# Side-chain swaps in a minibinder against a pyridoxamine 5'-phosphate oxidase domain protein

The target was a pyridoxamine 5'-phosphate oxidase N-terminal domain-containing protein from Chloroflexota.

Target sequence: MIFLSKEKHAVGKYMPTEKKYSYQELRQIAEKFLINHKLGVLATGRKNGTAQQSLVSYTYDGSDVLITASESTAKIKNIRKNPGVSFAVWKDETCVVVYGEAKLLQGKNAENYLGHALNPGLQPGERTLIVLKPTTWRWARITG

Starting binder sequence: MSNFADLTPEEREELRSALASSARQIAEMLRNDPNMSPEIRRELEEQHRSAMRMLERLEEEARQ

Computed backbone of the complex, before any changes:
């Protein structure tokens, strides 16, 4: 997500926006925040419309959020049926949420995409790489 | 950007649910891994505290 003029707002609402930052400045702040953290929550959609949330380790490579998970987990099953996801990272009083679609890569395709071995502690061939491309970025401060 | 007031009710509930689920999962990890490195334990403890503070703030704003 790069531009106000180009895309729908994060949840389809007209927003009275805080005007002290441009969208590009907010995007850069949020991207730096993702680069500097290691844990976040991935939300995937179940068939019944409820969300399934998982605490996951991730890497942000400047374009995509990358998460490794076992093929048998609920998050992988949900993504195969509904690729729309959200991902939240927080620290202290700051929270970044991204919305986007996830792709799933396995085996050599996942390792080729990463340029290295999959997450330590997972066995080869049972791991699936989740590649989340953010399309909508939200940044919030949670202060009194 | 601004506080929780700029999130829709649906987005706010989604964030609350994610934070609550994460706090429970972190507590489980801290309890169930006796061999966890001190560095990872510290990171998880910090994340847990942050999630609990955010949950408290979200609940306070919901009462207003």
């Amino acid at each position: 997500m790069i531009f106000l003029s180009k895309e729908k707002h994060a949840v389809g609402k007209y927003m009275p926006t805080e005007k002290k930052y441009s969208y590009q400045e907010l995007r850069q702040i949020a991207e730096k925040f993702l680069i500097n953290h290691k844990l976040g929550v991935l939300a995937t959609g179940r068939k019944n419309g409820t969300a399934q949330q998982s605490l996951v380790s991730y890497t942000y490579d400047g374009s995509d959020v990358l998460i490794t998970a076992s093929e048998s987990t609920a998050k992988i099953k949900n993504i195969r049926k509904n690729p729309g996801v959200s991902f939240a990272v927080w620290k202290d009083e700051t929270c970044v949420v991204v919305y986007g679609e996830a792709k799933l890569l396995q085996g050599k395709n996942a390792e080729n995409y990463l340029g290295h071995a999959l997450n330590p502690g997972l066995q080869p061939g049972e791991r699936t790489l989740i590649v989340l491309k953010p399309t909508t970025w939200r940044w919030a401060r949670i202060t009194g | 950007m601004s506080n929780f007031a700029d999130l829709t009710p649906e987005e706010r509930e989604e964030l609350r649910s994610a934070l609550a689920s994460s706090a429970r999962q972190i507590a489980e990890m801290l309890r169930n891994d006796p061999n966890m490195s001190p560095e990872i334990r510290r990171e998880l403890e910090e994340q847990h505290r942050s999630a609990m503070r955010m949950l408290e703030r979200l609940e306070e704003e919901a009462r207003q």

Nothing was measured in the laboratory, and every structure and outcome was a computational prediction.

## The binder's helices and N-terminus

Modeling suggested that, upon the swaps p.Ala18Gln and p.Gln47Asn, the binder lost affinity for the target. The first enlarged a side chain in helix 1, and the second shortened one in helix 2. Neither this mutant nor the starting design could be placed reliably on the target, so contacts offered no explanation. The starting design remained the incumbent, the best design so far and the basis for the next mutant.

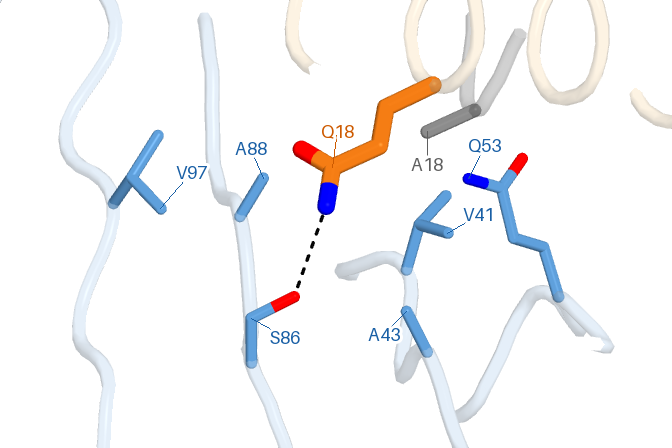
The p.Ala18Gln swap, with the old side chain in gray, the new one in orange and target residues, including Val41, Gln53 and Ala88, in blue. Only one of the repeated predictions is pictured each time, with dashes for its possible hydrogen bonds; a bond that most other predictions lack is treated as absent in the text.

The mutant carrying p.Ser2Lys and p.Ile26Leu was predicted to bind less tightly than the incumbent. It added a positive charge to the N-terminal loop and moved a side-chain branch point in helix 1. Its binding mode was uncertain, and both swaps were dropped without either being singled out.

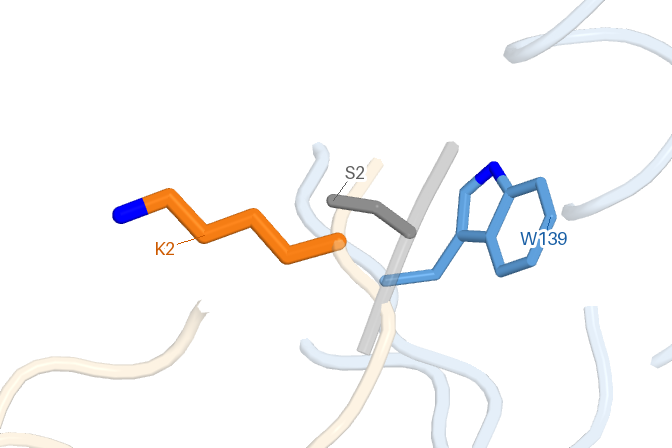
The p.Ser2Lys swap beside target Trp139.

For p.Glu43Trp with p.Ser50Arg, predicted affinity went down. Helix 2 exchanged an acid for a large aromatic ring and a small hydroxyl group for a long cation. No dependable arrangement of the complex emerged to account for the loss.

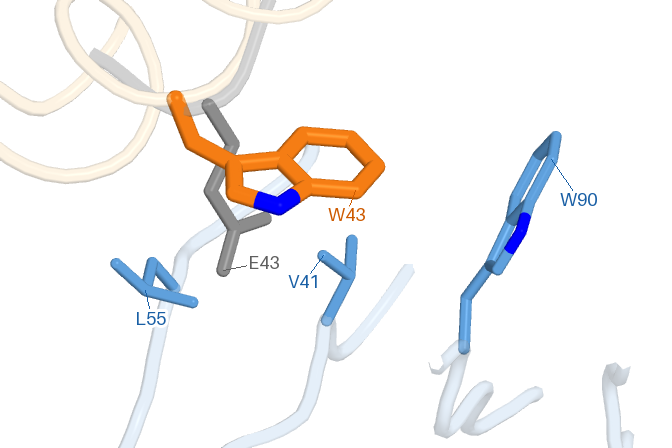
The p.Glu43Trp swap near target Val41, Leu55 and Trp90, with the old binder laid onto the new pose.

With p.Ser22Trp present, the binder's hold on the target was expected to loosen. Tryptophan offered a broad nonpolar surface on helix 1, but the binder still had no well-defined position, and the cause of the decline was unresolved.

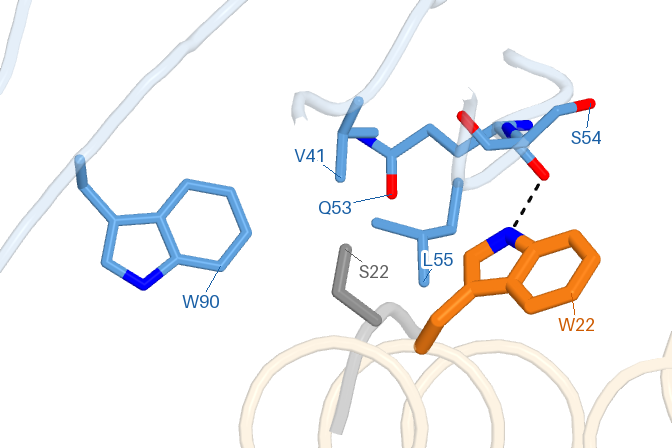
The p.Ser22Trp swap among target Val41, Gln53, Ser54, Leu55 and Trp90.

Upon p.Ala51Phe and p.Met54Leu, the binder lost affinity in the model. Both helix 2 positions stayed hydrophobic, one becoming much larger and the other branched. Without a trustworthy placement, neither swap could be linked to a contact, and the starting design was retained.

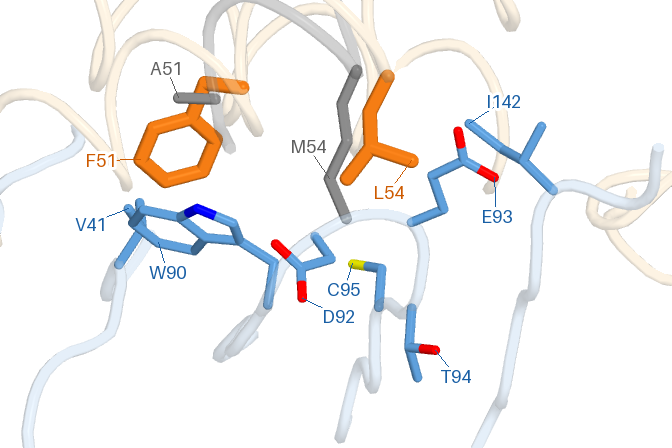
The p.Ala51Phe and p.Met54Leu swaps, with target residues including Trp90, Glu93 and Cys95.

## Around target Arg138 and Lys91

The p.Asp6Gly mutant was predicted to bind more tightly than the incumbent, and replaced it. The binder now took a defined position, in which Gly6 of its N-terminal loop only grazed target Arg138 and Trp139. So little contact suggested that the benefit came from removing the aspartate, or from giving the loop more freedom to settle against the target's strand.

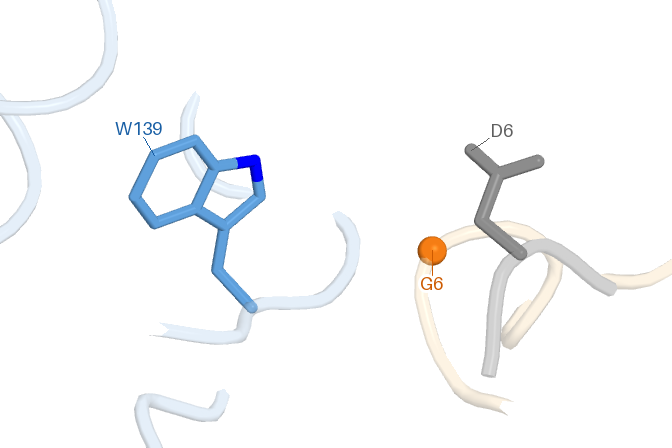
The p.Asp6Gly swap near target Trp139, with the old binder superimposed on the new pose.

For p.Leu7Phe, predicted affinity rose sharply, and the swap was carried forward. Leucine at this loop position had rested against target Arg138 and Trp139; phenylalanine kept both partners and also reached Val97. Binder Gly6 and Gln47 gained backbone hydrogen bonds to target Arg138 and Trp90, respectively, and binder Glu46 came against target Lys91, although binder Leu15 left target Cys95. The larger, flat ring probably filled this patch better and helped to seat the rest of the binder.

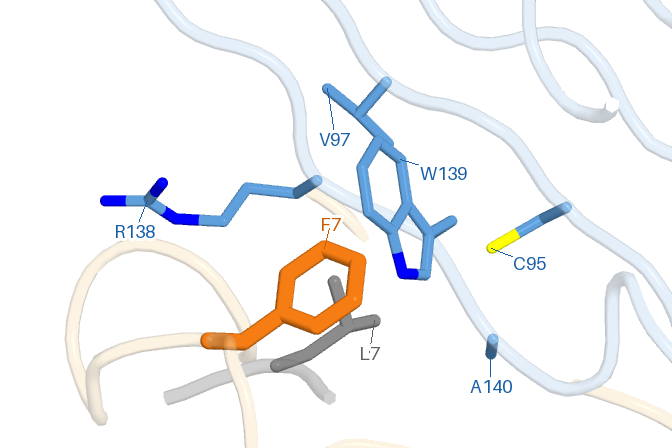
The p.Leu7Phe swap with target Cys95, Val97, Arg138, Trp139 and Ala140.

Once p.Glu46Arg was introduced, the binder's hold was predicted to loosen. In helix 2, Glu46 had lain against target Lys91, though close to the similarly charged Asp92. Arginine instead brought a positive charge near Lys91, making repulsion a plausible cause. The binder's N-terminal loop shifted its contacts, gaining target Ala140, Ile142 and Thr143 while losing packing against Arg141. Binder Gln47 also lost its packing against target Trp90, and binder Arg57 its salt bridge to target Glu93. Glu46 was kept.

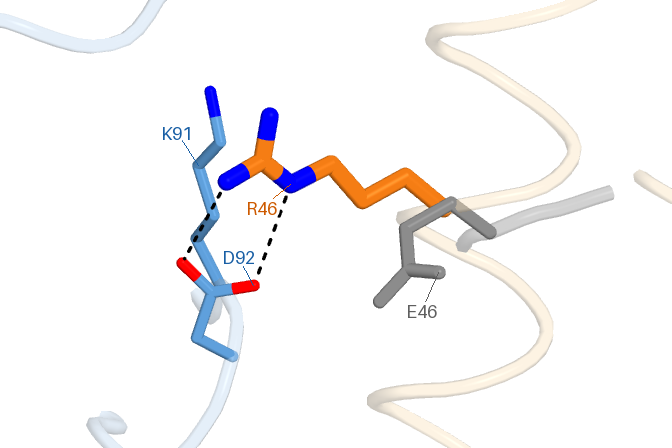
The p.Glu46Arg swap beside target Lys91 and Asp92.

Modeling suggested that, upon p.Gly6Glu, the binder lost a great deal of affinity. The backbone hydrogen bond from this position to target Arg138 survived. Farther away, binder Leu15 regained target Cys95, but binder Glu46 no longer packed against target Lys91, and binder Arg57 lost its salt bridge to target Glu93. The local contacts did not explain so large a loss. Since aspartate had also been inferior to glycine, the loop appeared to accommodate an acidic side chain poorly here, despite the nearby arginine.

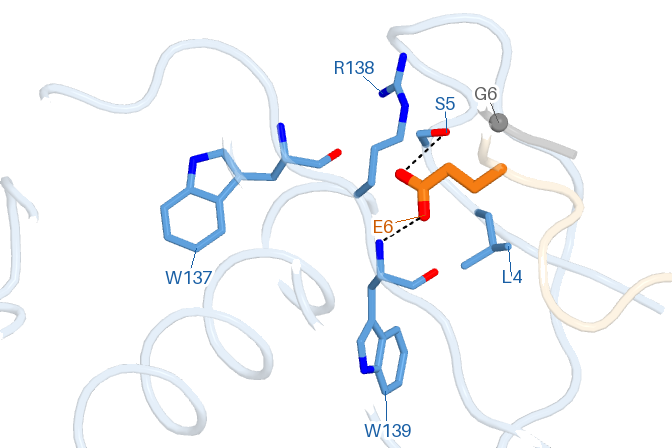
The p.Gly6Glu swap, with target residues including Trp137, Arg138 and Trp139.

The mutant combining p.Phe7Leu and p.Ser21Gln was predicted to bind far less tightly than the incumbent. Binder Phe7 had engaged target Val97, Arg138 and Trp139, and Ser21 in helix 1 had touched target Gln53; the mutant could no longer be placed with confidence. Giving up the phenylalanine probably contributed. However, the earlier design with Gly6 and Leu7 had held a defined position and differed from this mutant only at residue 21, which also implicated the glutamine.

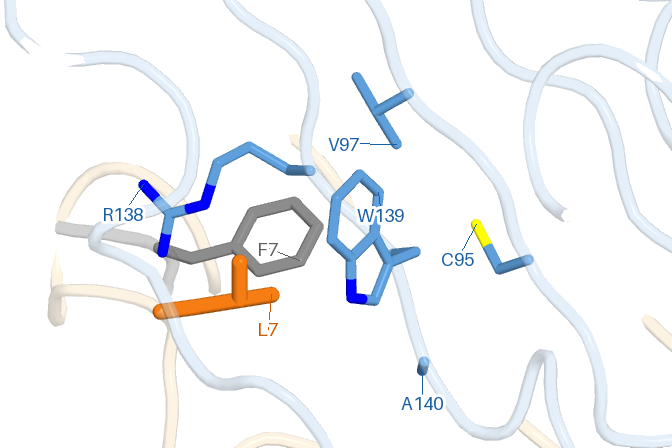
The p.Phe7Leu swap, with target residues including Val97, Arg138 and Trp139.

## The strand surface around target Val41 and Trp90

For p.Ser21Ala with p.Gln47Leu, predicted affinity went up, and both swaps entered the incumbent. Binder Ala21 lay against target Gln53 as serine had. In helix 2, Leu47 gave up glutamine's side-chain hydrogen bond to the backbone of target Trp90, but kept its own backbone bond and packing with that residue and added target Leu39. Binder Leu15 regained target Cys95, while binder Glu46 lost its packing against target Lys91. Nonpolar contact may have outweighed the lost hydrogen bond, although neither swap was tested alone.

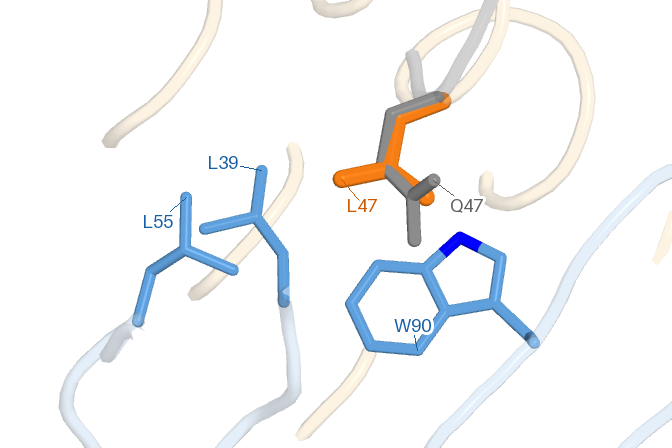
The p.Gln47Leu swap with target Leu39, Leu55 and Trp90.

With p.Ala18Gln as the only swap, the binder's hold was expected to loosen greatly. Ala18 in helix 1 had sat against target Val41, and glutamine touched both Val41 and Gln53. The added contact came with the loss of hydrogen bonds on either side, from binder Glu14 to target Tyr99 and from binder Gln25 to the backbone of target Leu55. The longer side chain probably propped the helix away from a surface that a methyl group allowed it to approach closely. Ala18 was retained.

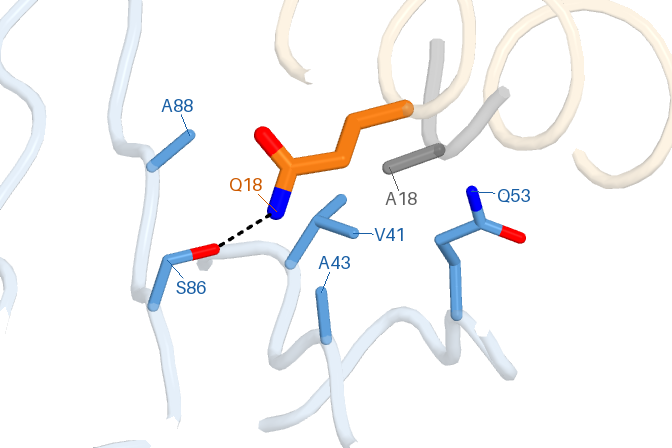
The p.Ala18Gln swap among target Val41, Ala43, Gln53, Ser86 and Ala88.

Upon p.Asn3Pro and p.Met54Leu, the binder gained affinity in the model, and this mutant became the incumbent. In the loop, Asn3 had only brushed target Ala140 and Arg141, whereas proline packed against Arg141. In helix 2, Leu54 kept methionine's contacts with target Trp90 and Glu93 but not those with Thr94 and Cys95. Binder Leu15 reached target Val97, and binder Arg57 came near the like charge of target Arg141. Proline restricts the backbone and leucine is less flexible than methionine, so either might have reduced the cost of ordering the binder, but their contributions could not be separated.

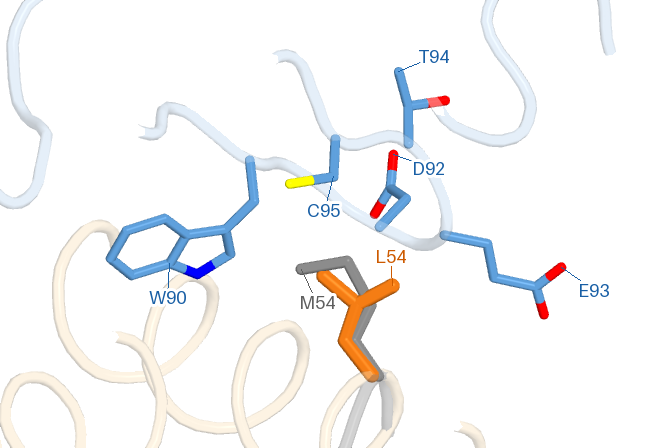
The p.Met54Leu swap with target Trp90 and Asp92 through Cys95.

## Polar contacts and neighboring packing sites

The p.Glu43Gln mutant was predicted to bind about as tightly as the incumbent, which stayed in place. Glu43 in helix 2 had formed a salt bridge with Lys38 in a target loop, while the neutral amide found no lasting partner. The bridge apparently contributed little, as is common when charged groups can interact with water instead.

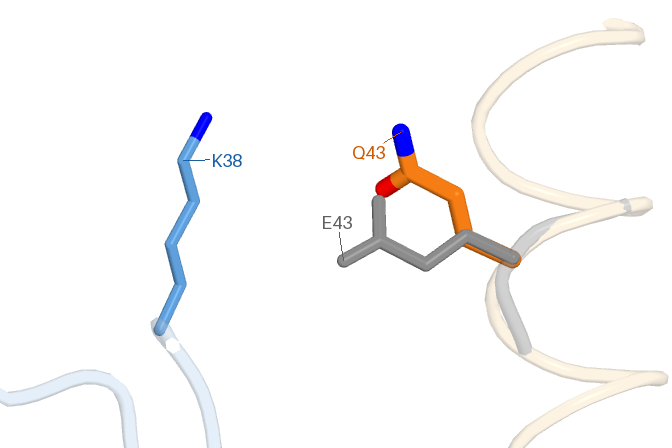
The p.Glu43Gln swap beside target Lys38.

For p.Gly6Ala, predicted affinity was essentially flat, and glycine was kept. Alanine preserved the backbone hydrogen bond to target Arg138. Its tolerance argued against a need for glycine's unusual flexibility. Together with the aspartate and glutamate results, it suggested a preference for a small, uncharged residue, without distinguishing size from charge.

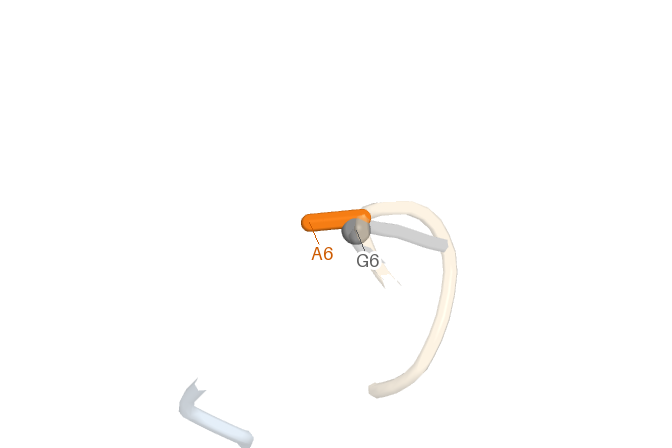
The p.Gly6Ala swap, with no target residue close enough to be drawn.

With p.Glu14Val and p.Gln25Trp both present, the binder's hold was predicted to loosen markedly. In helix 1, Glu14 had hydrogen-bonded to target Tyr99, whereas valine only skimmed target Ala43, Gln53 and Ser86. Binder Gln25 had packed against target Leu55 and bonded to its backbone; tryptophan spread across Gln53, Ser54 and Leu55 without that bond. Binder Glu43 also lost its bridge to target Lys38, and binder Arg57 moved away from target Arg141. Removing polar anchors at separate points along the helix was a plausible cause, although the pairing obscured each swap's share.

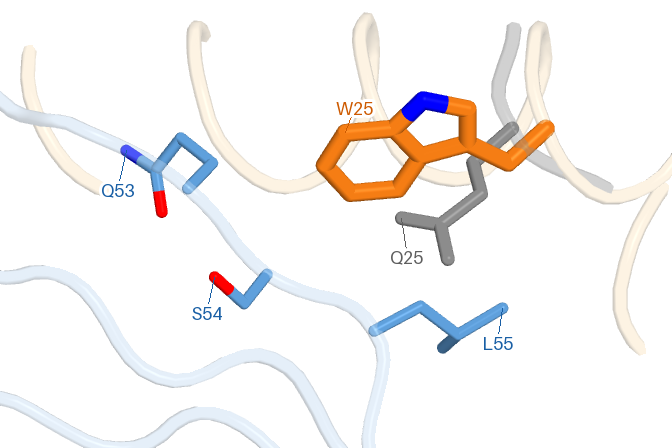
The p.Gln25Trp swap with target Gln53, Ser54 and Leu55.

Modeling suggested that, upon p.Leu19Ile, the binder roughly retained its affinity. Both isomers packed from helix 1 against target Trp90. Binder Leu47 gained target Leu55, and binder Arg57 gained packing and a salt bridge with target Glu93, while binder Leu15 lost target Cys95. The site seemed to accept either branching pattern, and the incumbent kept leucine.

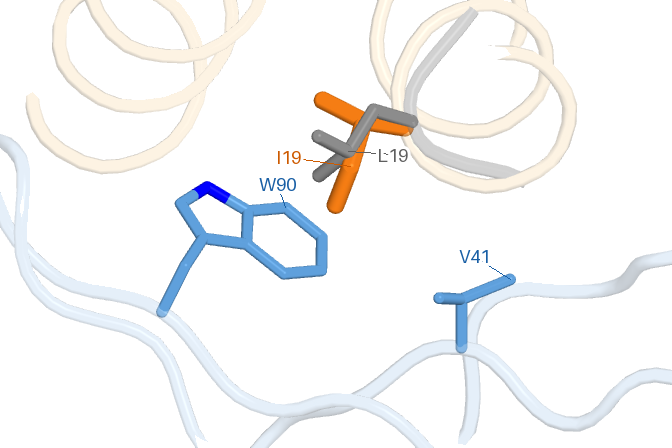
The p.Leu19Ile swap near target Val41 and Trp90.

The p.Glu43Thr mutant was computed to bind about as tightly as the incumbent and was not adopted. Like glutamine, threonine gave up the salt bridge to target Lys38 and made no stable contact in its place. Binder Pro3 also lost its packing against target Arg141. This second neutral replacement strengthened the inference that the charge at binder position 43 was dispensable.

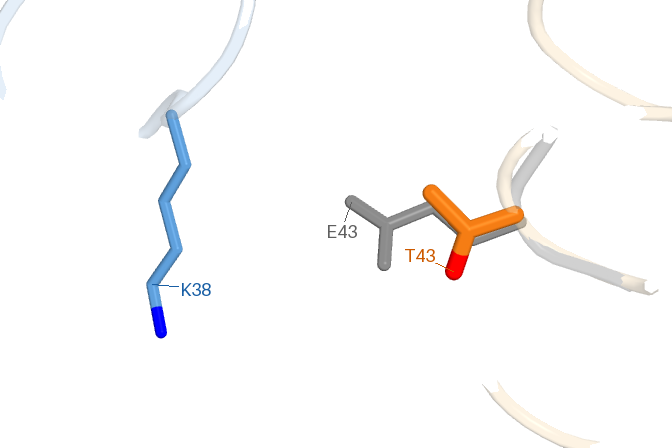
The p.Glu43Thr swap beside target Lys38.

For p.Gln25Phe, predicted affinity stayed about level, leaving the incumbent unchanged. The ring lay against target Gln53 and Ser54, replacing glutamine's packing and hydrogen bond with target Leu55, and binder Leu15 lost target Val97. New packing may have compensated for the missing bond. This hinted that the earlier double mutant had suffered from losing binder Glu14, although tryptophan's greater bulk remained another explanation.

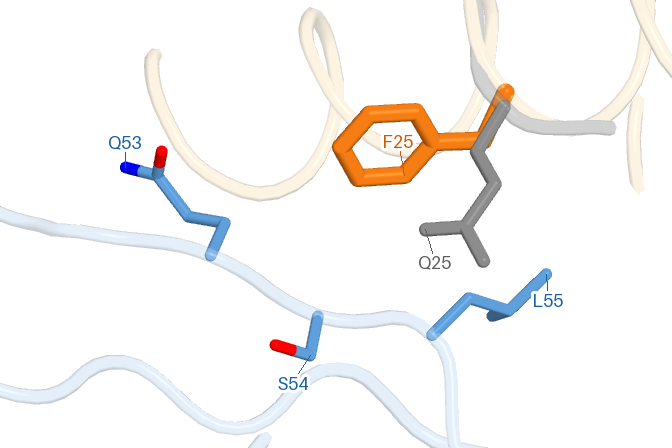
The p.Gln25Phe swap with target Gln53, Ser54 and Leu55.

## The interface as a whole

The best design carried p.Asn3Pro, p.Asp6Gly, p.Leu7Phe, p.Ser21Ala, p.Gln47Leu and p.Met54Leu. It was predicted to bind far better than the starting design, and its interface was modeled with confidence.

Final binder sequence: MSPFAGFTPEEREELRSALAASARQIAEMLRNDPNMSPEIRRELEELHRSAMRLLERLEEEARQ

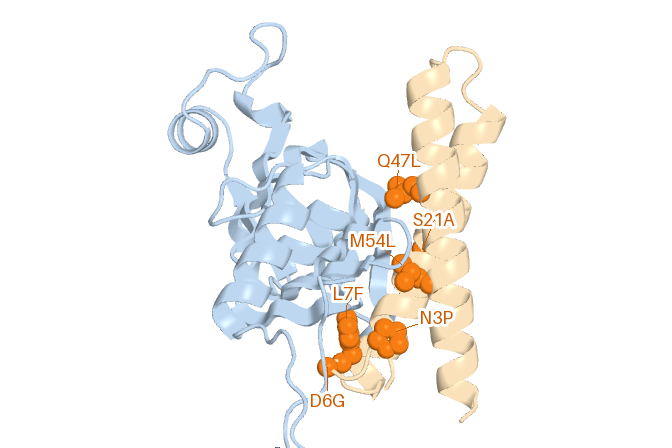
The whole final complex, with the target in pale blue, the binder in pale orange and the side chains that differ from the start as orange spheres.

In the binder's N-terminal loop, the predictions favored a small, uncharged residue at position 6, its backbone bonded to target Arg138, followed by phenylalanine at position 7 against target Val97, Arg138 and Trp139. Both preferences were supported by single swaps. Pro3, against target Arg141, was favored only as part of a pair.

Along helix 1, they favored small side chains facing the target's strands: alanine at position 18 against target Val41 and, less certainly, at position 21 against target Gln53. Binder Leu15 covered target Cys95 and Val97, and either leucine or isoleucine served at position 19 against target Trp90. The hydrogen bond from binder Glu14 to target Tyr99 appeared worth preserving, whereas position 25 accepted glutamine or phenylalanine.

Along helix 2, they favored nonpolar packing around target Trp90, supplied by Ala51 and by Leu47 and Leu54, although each leucine arrived with a second swap. Glutamate was preferred to arginine at position 46, where it formed a salt bridge with target Lys91 in the final design, while position 43 tolerated neutral polar residues. The changes that the predictions most clearly argued against were an acid at binder position 6, loss of the ring at 7, a side chain as long as glutamine at 18 or 21, and a positive charge facing target Lys91.